Interviewer: The target is a PadR family transcriptional regulator from Terriglobus: MSDLLLNAPDLMILLAILRLGEEAYGVPLCDEISSLTGKSAALASIYKTLERLEAAGLIASRMGQPSAERGGRAKRFVRVTDQGLRAIDHTRTSLNQLWQDVPSFANGAKTRGAR

The starting nanobody, numbered sequentially along its chain, is: QVQLQESGGGLVQAGGSLRLSCAVSGITFTILGMYWYRQAPGKQRELVAIIRFVGSTKYADSAKGRFTISRDNTKNTVYLQMDNLKPEDTAVYYCNAYTSYDDYWGQGTQVTVSS

Here is the predicted structure of the unmutated complex.
Amino acid sequence: MSDLLLNAPDLMILLAILRLGEEAYGVPLCDEISSLTGKSAALASIYKTLERLEAAGLIASRMGQPSAERGGRAKRFVRVTDQGLRAIDHTRTSLNQLWQDVPSFANGAKTRGAR
Amino acid sequence: QVQLQESGGGLVQAGGSLRLSCAVSGITFTILGMYWYRQAPGKQRELVAIIRFVGSTKYADSAKGRFTISRDNTKNTVYLQMDNLKPEDTAVYYCNAYTSYDDYWGQGTQVTVSS
Repeated sequence: MSDLLLNAPDLMILLAILRLGEEAYGVPLCDEISSLTGKSAALASIYKTLERLEAAGLIASRMGQPSAERGGRAKRFVRVTDQGLRAIDHTRTSLNQLWQDVPSFANGAKTRGAR
Repeated sequence: QVQLQESGGGLVQAGGSLRLSCAVSGITFTILGMYWYRQAPGKQRELVAIIRFVGSTKYADSAKGRFTISRDNTKNTVYLQMDNLKPEDTAVYYCNAYTSYDDYWGQGTQVTVSS
């Protein structure tokens, strides 16, 4: 259970897998993360993270059909397992609890109970 | 004992509308996406529409602008609203549940569009 609290890179990749659904494999994952974070993501780093997440049981993979556009290589599609979903939820809940104790950073929140 | 039960198929004249439903029962895994496929006689099964866990949708070119996929998470039910039907939409329509464990298929419902 202590291993279910995700670091930010692992959380982001798991969420990108959920966003891409049936199209989740290395290249679209890299593009999704780069687009949403504004930072270039290296495909090799994505593959290393996917390997680690699968070894931890947080994702599962299946092979797609080979494509001439990829030099005949099959695409390795990934999905989030129930264990991965629980890890995402645990991480979100933990962050929300910690965030709940942090006061507003907005200046000028002076009225309590005002309509 | 996962069961997918399609309904709402039938005979309709060209230009008409049908609403397909797919109810999922007996599932202990998380639904990551619901898909509609169709298969016309002598043709390969083809994707029609997707609704993903995060709510995003995707449509085949032949369905864009005429078909709408939606879901009711409280009933574990997905719908395919099919408007402006054409004879070429005649097919058996299948729902598919893409889950955190495996994929599950319904038995199909016949849609026949006459003109």

Designer: Every structure and binding outcome here is predicted, not measured.

Interviewer: Is predicted binding preserved, improved or reduced following Ser100 to Thr in the nanobody's CDR3?

Designer: Improved, so this becomes the baseline, the best design so far. Threonine keeps serine's hydrogen bond to target Asp82 and its packing against Thr81 and Asp82, and also reaches Val80. The extra methyl group probably adds fit without sacrificing the hydroxyl.

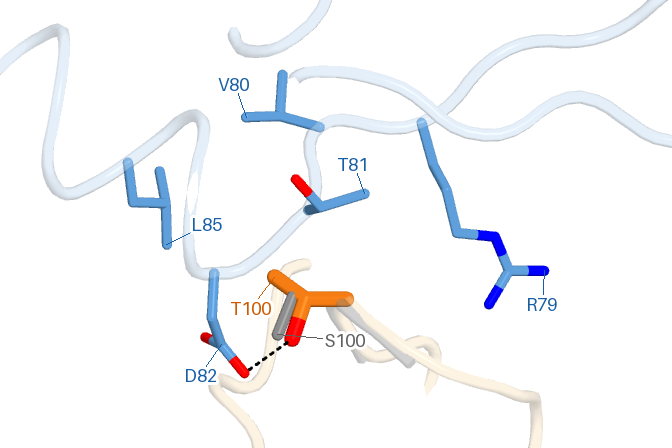
Ser100 to Thr beside target Val80, Thr81 and Asp82, with the old side chain gray, the new one orange and target residues blue. Throughout, dashed lines are the polar contacts of just the one model drawn; only those that persist from model to model count as bonds in the text.

Interviewer: Are Val54 to Asp, Thr100 to Asn and Tyr101 to Thr together expected to enhance or reduce affinity?

Designer: Expected to reduce it greatly, with no reliable placement on the target. Val54, in CDR2, rests against target Leu18 and Arg19, and a charge may suit that leucine poorly. But the contacts of Thr100 and Tyr101's backbone hydrogen bond to target Arg79 are also at stake.

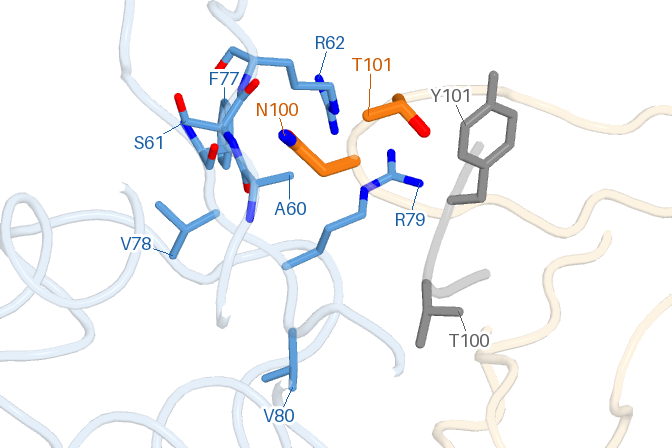
Thr100 to Asn and Tyr101 to Thr, overlaid on the baseline pose near target Arg62, Arg79 and Val80.

Interviewer: Do Thr30 to Val, Tyr98 to Phe and Tyr101 to Thr leave the target bound more firmly in the prediction?

Designer: No, less firmly. Val30, in CDR1, still meets target Leu85 but has no hydroxyl to bond with Asp82. Phe98 keeps target Arg79 while trading Glu22 for Gly21, and Thr101 loses the backbone bond to Arg79. The lost hydrogen bonds are a plausible cause.

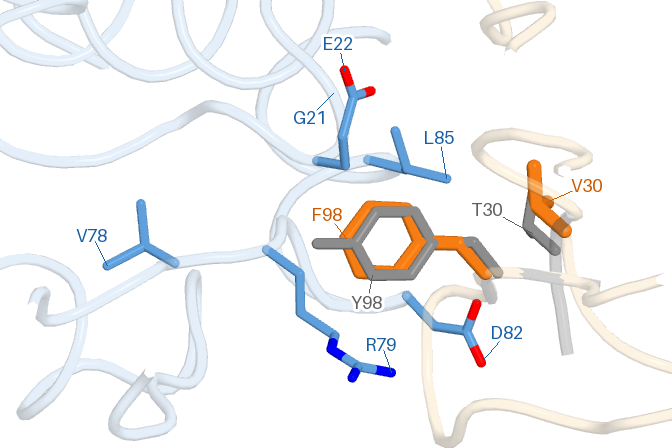
Tyr98 to Phe and Thr30 to Val, with target Gly21, Glu22, Arg79, Asp82 and Leu85.

Interviewer: Consider Ile50 to Leu, Arg52 to Lys and Thr100 to Ala. Do they raise, lower or preserve predicted binding?

Designer: They lower it sharply, and no dependable complex emerges. In the baseline's CDR2, Ile50 sits against target Glu22 and Arg52 forms a salt bridge with it. Lysine keeps the charge but changes the geometry, and Ala100 has no hydroxyl for target Asp82. Any of these could matter.

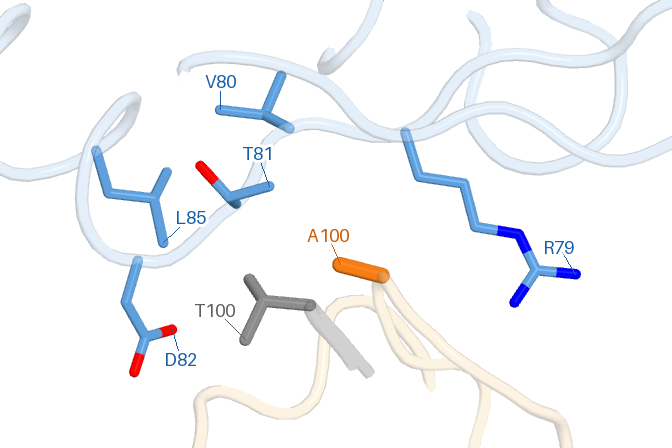
Thr100 to Ala beside target Val80, Thr81 and Asp82.

Interviewer: How does the variant with Thr30 to Phe and Lys58 to Gln compare with the baseline in predicted affinity?

Designer: It falls short. Phe30 keeps contact with target Leu85 but loses the Asp82 hydrogen bond, and neutral Gln58, in CDR2, gives up a salt bridge to target Glu23. A new hydrogen bond from binder Tyr35 to target Glu22 apparently fails to compensate.

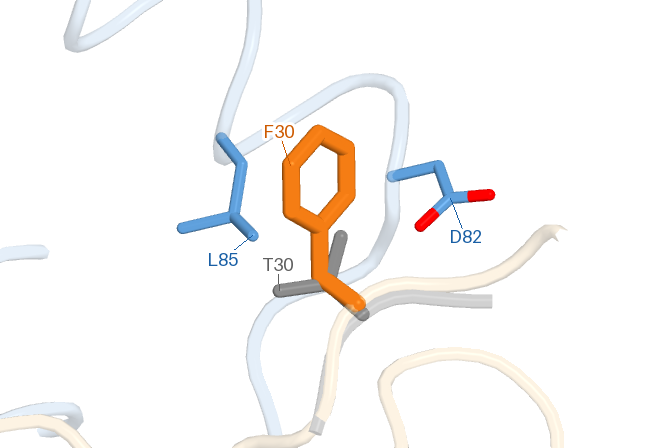
Thr30 to Phe beside target Asp82 and Leu85.

Interviewer: What happens to predicted binding following Val54 to Tyr, Tyr98 to Gln and Thr99 to Tyr?

Designer: It is much reduced, and the pose is uncertain. Bulky rings replace Val54, next to target Leu18, and Thr99, whose backbone bonds to target Arg79. Meanwhile the ring lying against target Glu22 and Arg79 is removed. Crowding and lost packing are both possible.

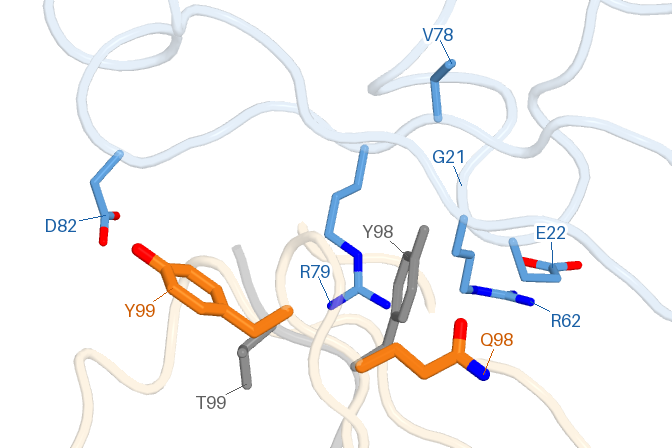
Tyr98 to Gln and Thr99 to Tyr, overlaid on the baseline pose near target Glu22, Arg62 and Arg79.

Interviewer: Are Thr30 to Arg, Ile50 to Tyr and Tyr98 to Asn expected to enhance or reduce affinity?

Designer: Expected to reduce it severely, with no trustworthy pose. Ile50 and Tyr98 both contact target Glu22, so enlarging one and shrinking the other may spoil that fit. Arginine could in principle pair with target Asp82, but is much longer than the threonine bonded there.

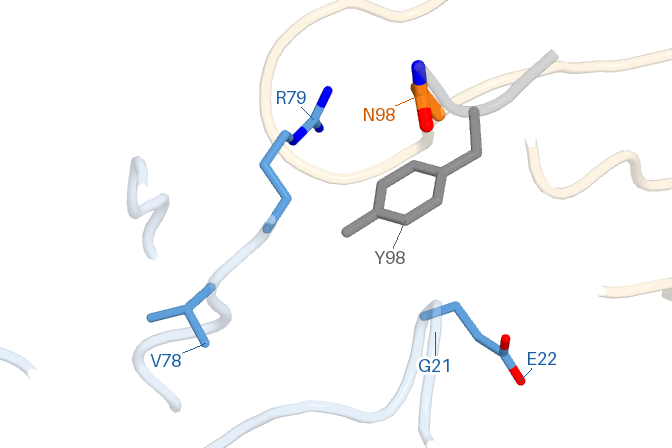
Tyr98 to Asn, overlaid on the baseline pose near target Gly21, Glu22 and Arg79.

Interviewer: Is the target predicted to be held more firmly with Arg52 to Tyr and Tyr101 to Asp?

Designer: No, far less firmly. Tyr52 lies against target Leu20 and Gly21 but cannot form the Glu22 salt bridge. Binder Ile50 and Lys58 lose their contacts, and binder Asp103 ends up near the like-charged Glu22. Asp101 keeps the backbone bond to target Arg79, so I suspect the lost arginine, though it isn't isolated.

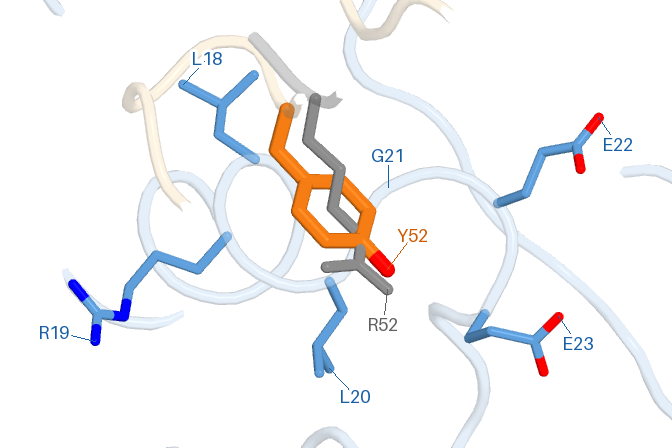
Arg52 to Tyr beside target Leu20, Gly21, Glu22 and Glu23.

Interviewer: Consider Tyr35 to Asp in CDR1. Does it raise, lower or preserve predicted binding?

Designer: It lowers it drastically, leaving no credible pose. Tyr35 lies against target Glu22. Aspartate removes the ring and would put a negative charge near another, a likely reason this single edit costs so much.

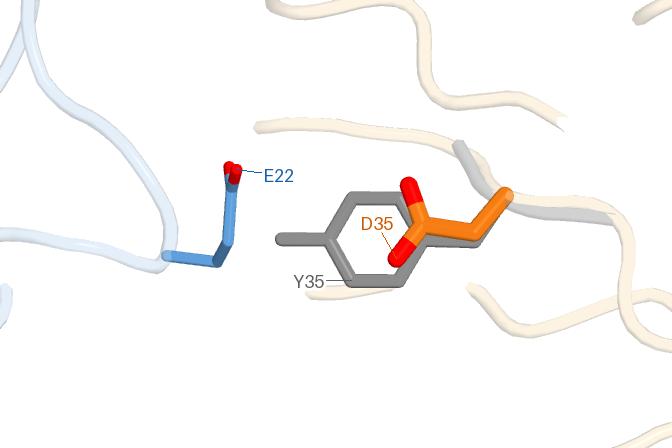
Tyr35 to Asp, overlaid on the baseline pose beside target Glu22.

Interviewer: How does predicted affinity compare with the baseline after Val54 to Ala, Tyr98 to Arg and Tyr101 to Val?

Designer: It falls far short. Ala54 loses target Leu18 and Arg19, and Val101 only grazes Arg79. Arg98 contacts target Glu22 and bonds to the Val78 backbone, though near the positive Arg79. Binder Ile50, Arg52 and Lys58 lose their hold on target Glu22 and Glu23, suggesting that CDR2 as a whole loosens.

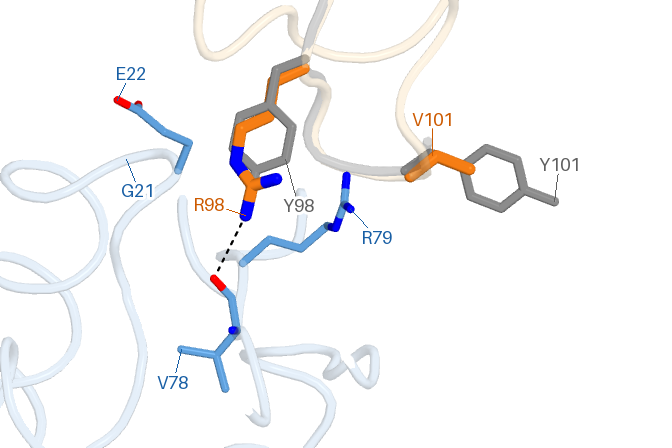
Tyr98 to Arg and Tyr101 to Val, with target Glu22, Val78 and Arg79.

Interviewer: Is predicted binding preserved, improved or reduced following Leu32 to Val and Val54 to Thr?

Designer: Heavily reduced, with no convincing placement. Leu32, in CDR1, lightly brushes target Leu18, Arg79 and Val80, and valine is shorter. Threonine resembles Val54 in shape but would bring a hydroxyl toward target Leu18. Both edits may weaken nonpolar contact around that leucine.

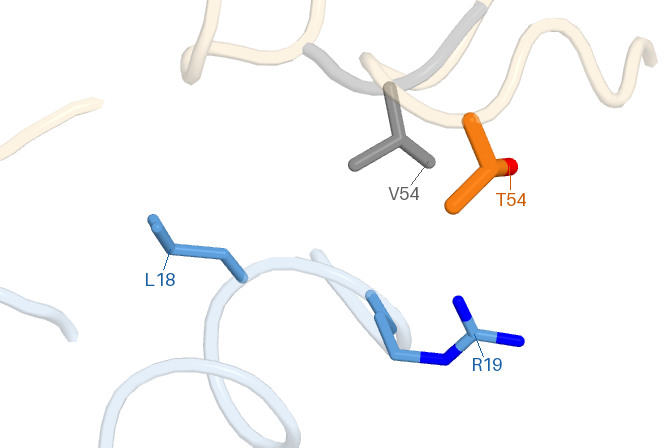
Val54 to Thr beside target Leu18 and Arg19.

Interviewer: Are Met34 to Thr and Tyr98 to Met expected to enhance or reduce affinity?

Designer: Expected to enhance it, and this becomes the baseline. The contacts don't explain why. Position 34, in CDR1, has no lasting target contact either way, and Met98 trades target Glu22 and Arg79 for Gly21. Binder Thr30 and Tyr101 even lose their hydrogen bonds to target Asp82 and Arg79.

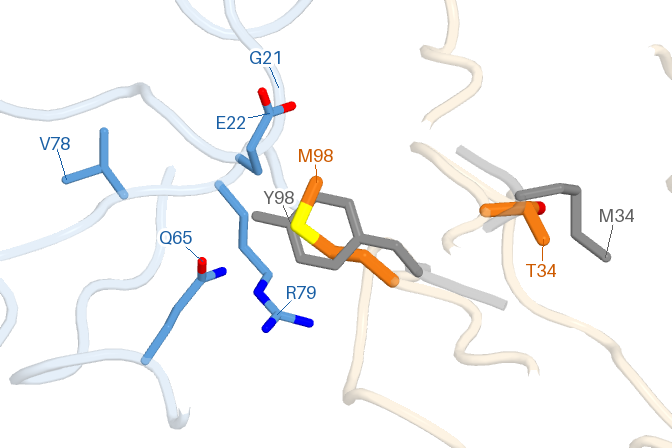
Tyr98 to Met and Met34 to Thr, with target Gly21, Glu22 and Arg79.

Interviewer: Do Thr28 to Ile, Tyr35 to Ala and Met98 to Val give a firmer predicted hold?

Designer: No, a far weaker one, without a reliable pose. Thr28, in CDR1, has no persistent target contact, but alanine removes the ring against target Glu22, and valine may not reach Gly21. The earlier single edit makes Tyr35 my main suspect.

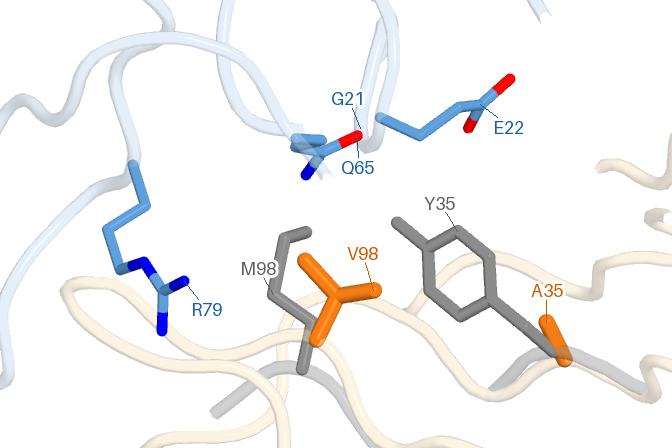
Met98 to Val and Tyr35 to Ala, overlaid on the baseline pose near target Gly21 and Glu22.

Interviewer: Consider Tyr101 to Ala. Does it raise, lower or preserve predicted binding?

Designer: It preserves it, and the baseline stays. Either residue only skims target Arg79, so the ring seems to contribute little here.

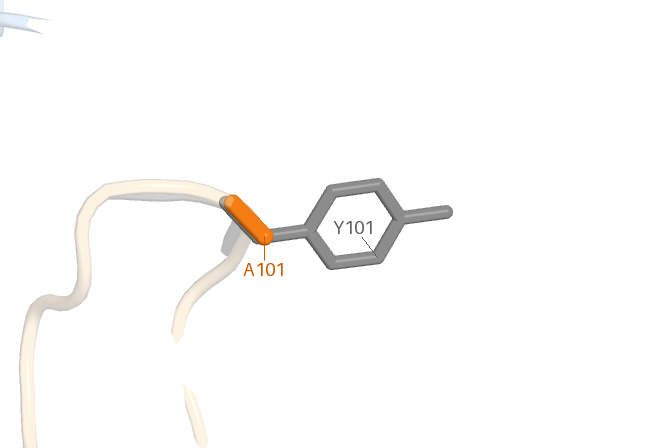
Tyr101 to Ala, with no target residue close enough to be drawn.

Interviewer: How does the Leu32 to Ile variant compare with the baseline in predicted affinity?

Designer: It falls short. Both residues lightly touch target Leu18, Arg79 and Val80, and binder Tyr101 even regains its backbone bond to Arg79, so contacts don't account for it. Branching next to the backbone, which valine shares, may fit poorly here.

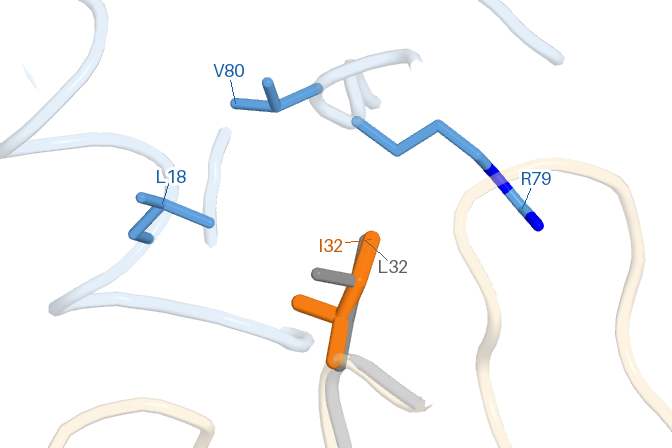
Leu32 to Ile beside target Leu18, Arg79 and Val80.

Interviewer: What happens to predicted binding following Ser56 to Ile and Met98 to Arg?

Designer: It is roughly preserved, so the baseline stands. Ile56, in CDR2, settles against target Arg19, which serine only brushes. Arg98 trades target Gly21 for Glu22, Arg79 and a bond to the Val78 backbone. Binder Thr30, Tyr35 and Arg52 gain hydrogen bonds too, but repulsion from target Arg79 may offset the gains.

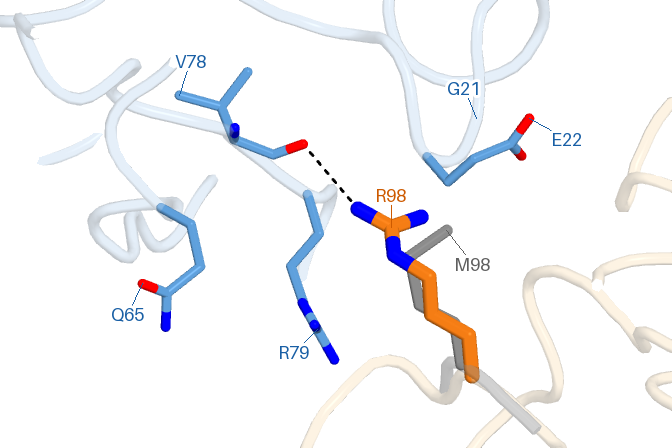
Met98 to Arg beside target Gly21, Glu22, Val78 and Arg79.

Interviewer: Is Phe29 to Trp in CDR1 expected to enhance or reduce affinity?

Designer: Expected to do neither, and it isn't kept. Both rings make only glancing contact with target Asp82, so the extra bulk finds no new partner.

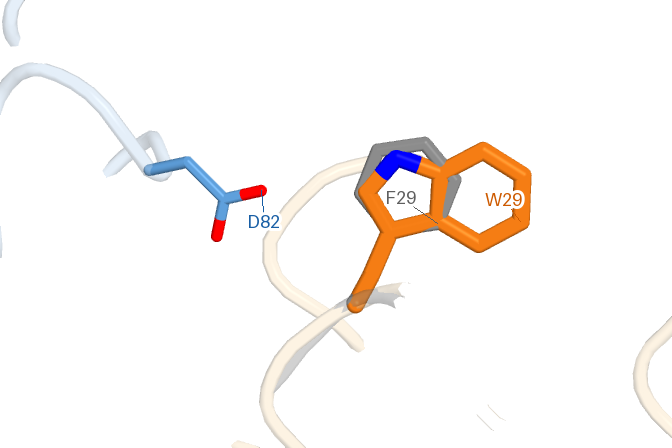
Phe29 to Trp beside target Asp82.

Interviewer: Does Phe53 to Leu in CDR2 leave the target bound more firmly in the prediction?

Designer: No, about as firmly, and the baseline is unchanged. Leucine meets target Leu18 as phenylalanine does, and binder Val54 gains contact there. An aromatic ring seems unnecessary.

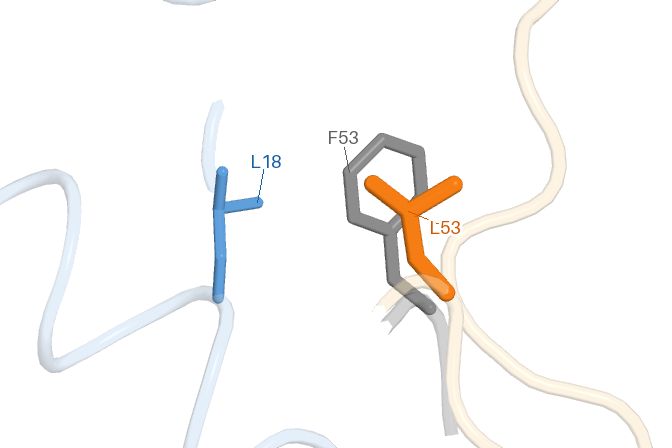
Phe53 to Leu beside target Leu18.

Interviewer: Consider Phe53 to Leu, Ser56 to Ile and Met98 to Arg together. Do they raise, lower or preserve predicted binding?

Designer: They raise it, making a new baseline. Leu53 now only grazes target Leu18 and Leu85, while Ile56 meets Arg19, and Arg98 again contacts Glu22, Arg79 and the Val78 backbone. Binder Thr30 bonds to target Asp82 through side chain and backbone, and binder Leu32 closes on target Arg79, though Lys58 loses its salt bridge. The smaller Leu53 may let the loops settle, but the gain belongs to the combination.

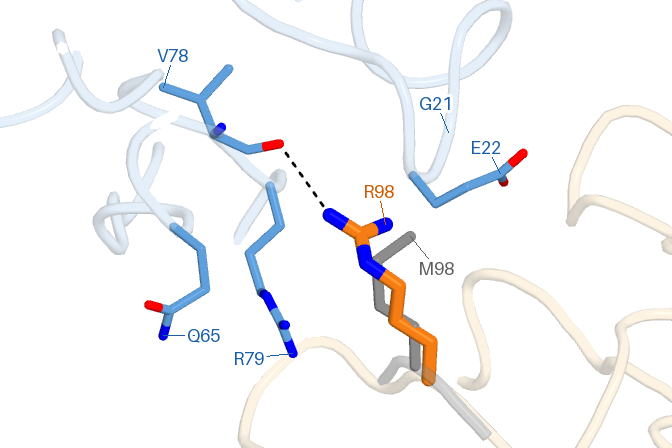
Met98 to Arg with target Gly21, Glu22, Val78 and Arg79.

Interviewer: Which design is best overall?

Designer: That one, carrying Thr34, Leu53, Ile56, Arg98 and Thr100. It is predicted to bind far better than the start, with a confidently modelled interface. Its sequence is: QVQLQESGGGLVQAGGSLRLSCAVSGITFTILGTYWYRQAPGKQRELVAIIRLVGITKYADSAKGRFTISRDNTKNTVYLQMDNLKPEDTAVYYCNARTTYDDYWGQGTQVTVSS

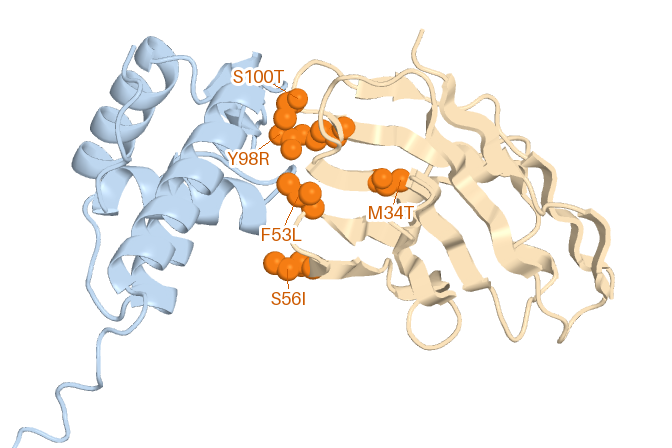
The whole final complex, target pale blue and binder pale orange, with side chains that differ from the start as orange spheres.

Interviewer: What does this target want from a binder?

Designer: Around target Glu22, the predictions favor the binder's Tyr35 ring, nonpolar Ile50 and positive Arg52. Position 98 accommodates tyrosine, methionine or arginine, depending on the other edits. Beside target Leu18 and Arg19, they favor nonpolar side chains, with Val54 retained and Leu53 and Ile56 helping in combination with Arg98.

At target Asp82 and Leu85, they favor small hydroxyl-bearing residues, threonine at binder position 100 and probably at 30. Target Arg79 is held by binder Leu32, the Thr99 backbone and a salt bridge from Asp103. Target Arg62 pairs with binder Asp102 and the Tyr101 backbone, while the Lys58 salt bridge appears dispensable.

The clearest things to avoid are aspartate at binder position 35 and isoleucine at 32. Replacing Thr30, Ile50, Arg52 or Val54 also accompanies weaker predicted binding every time, though always alongside other edits.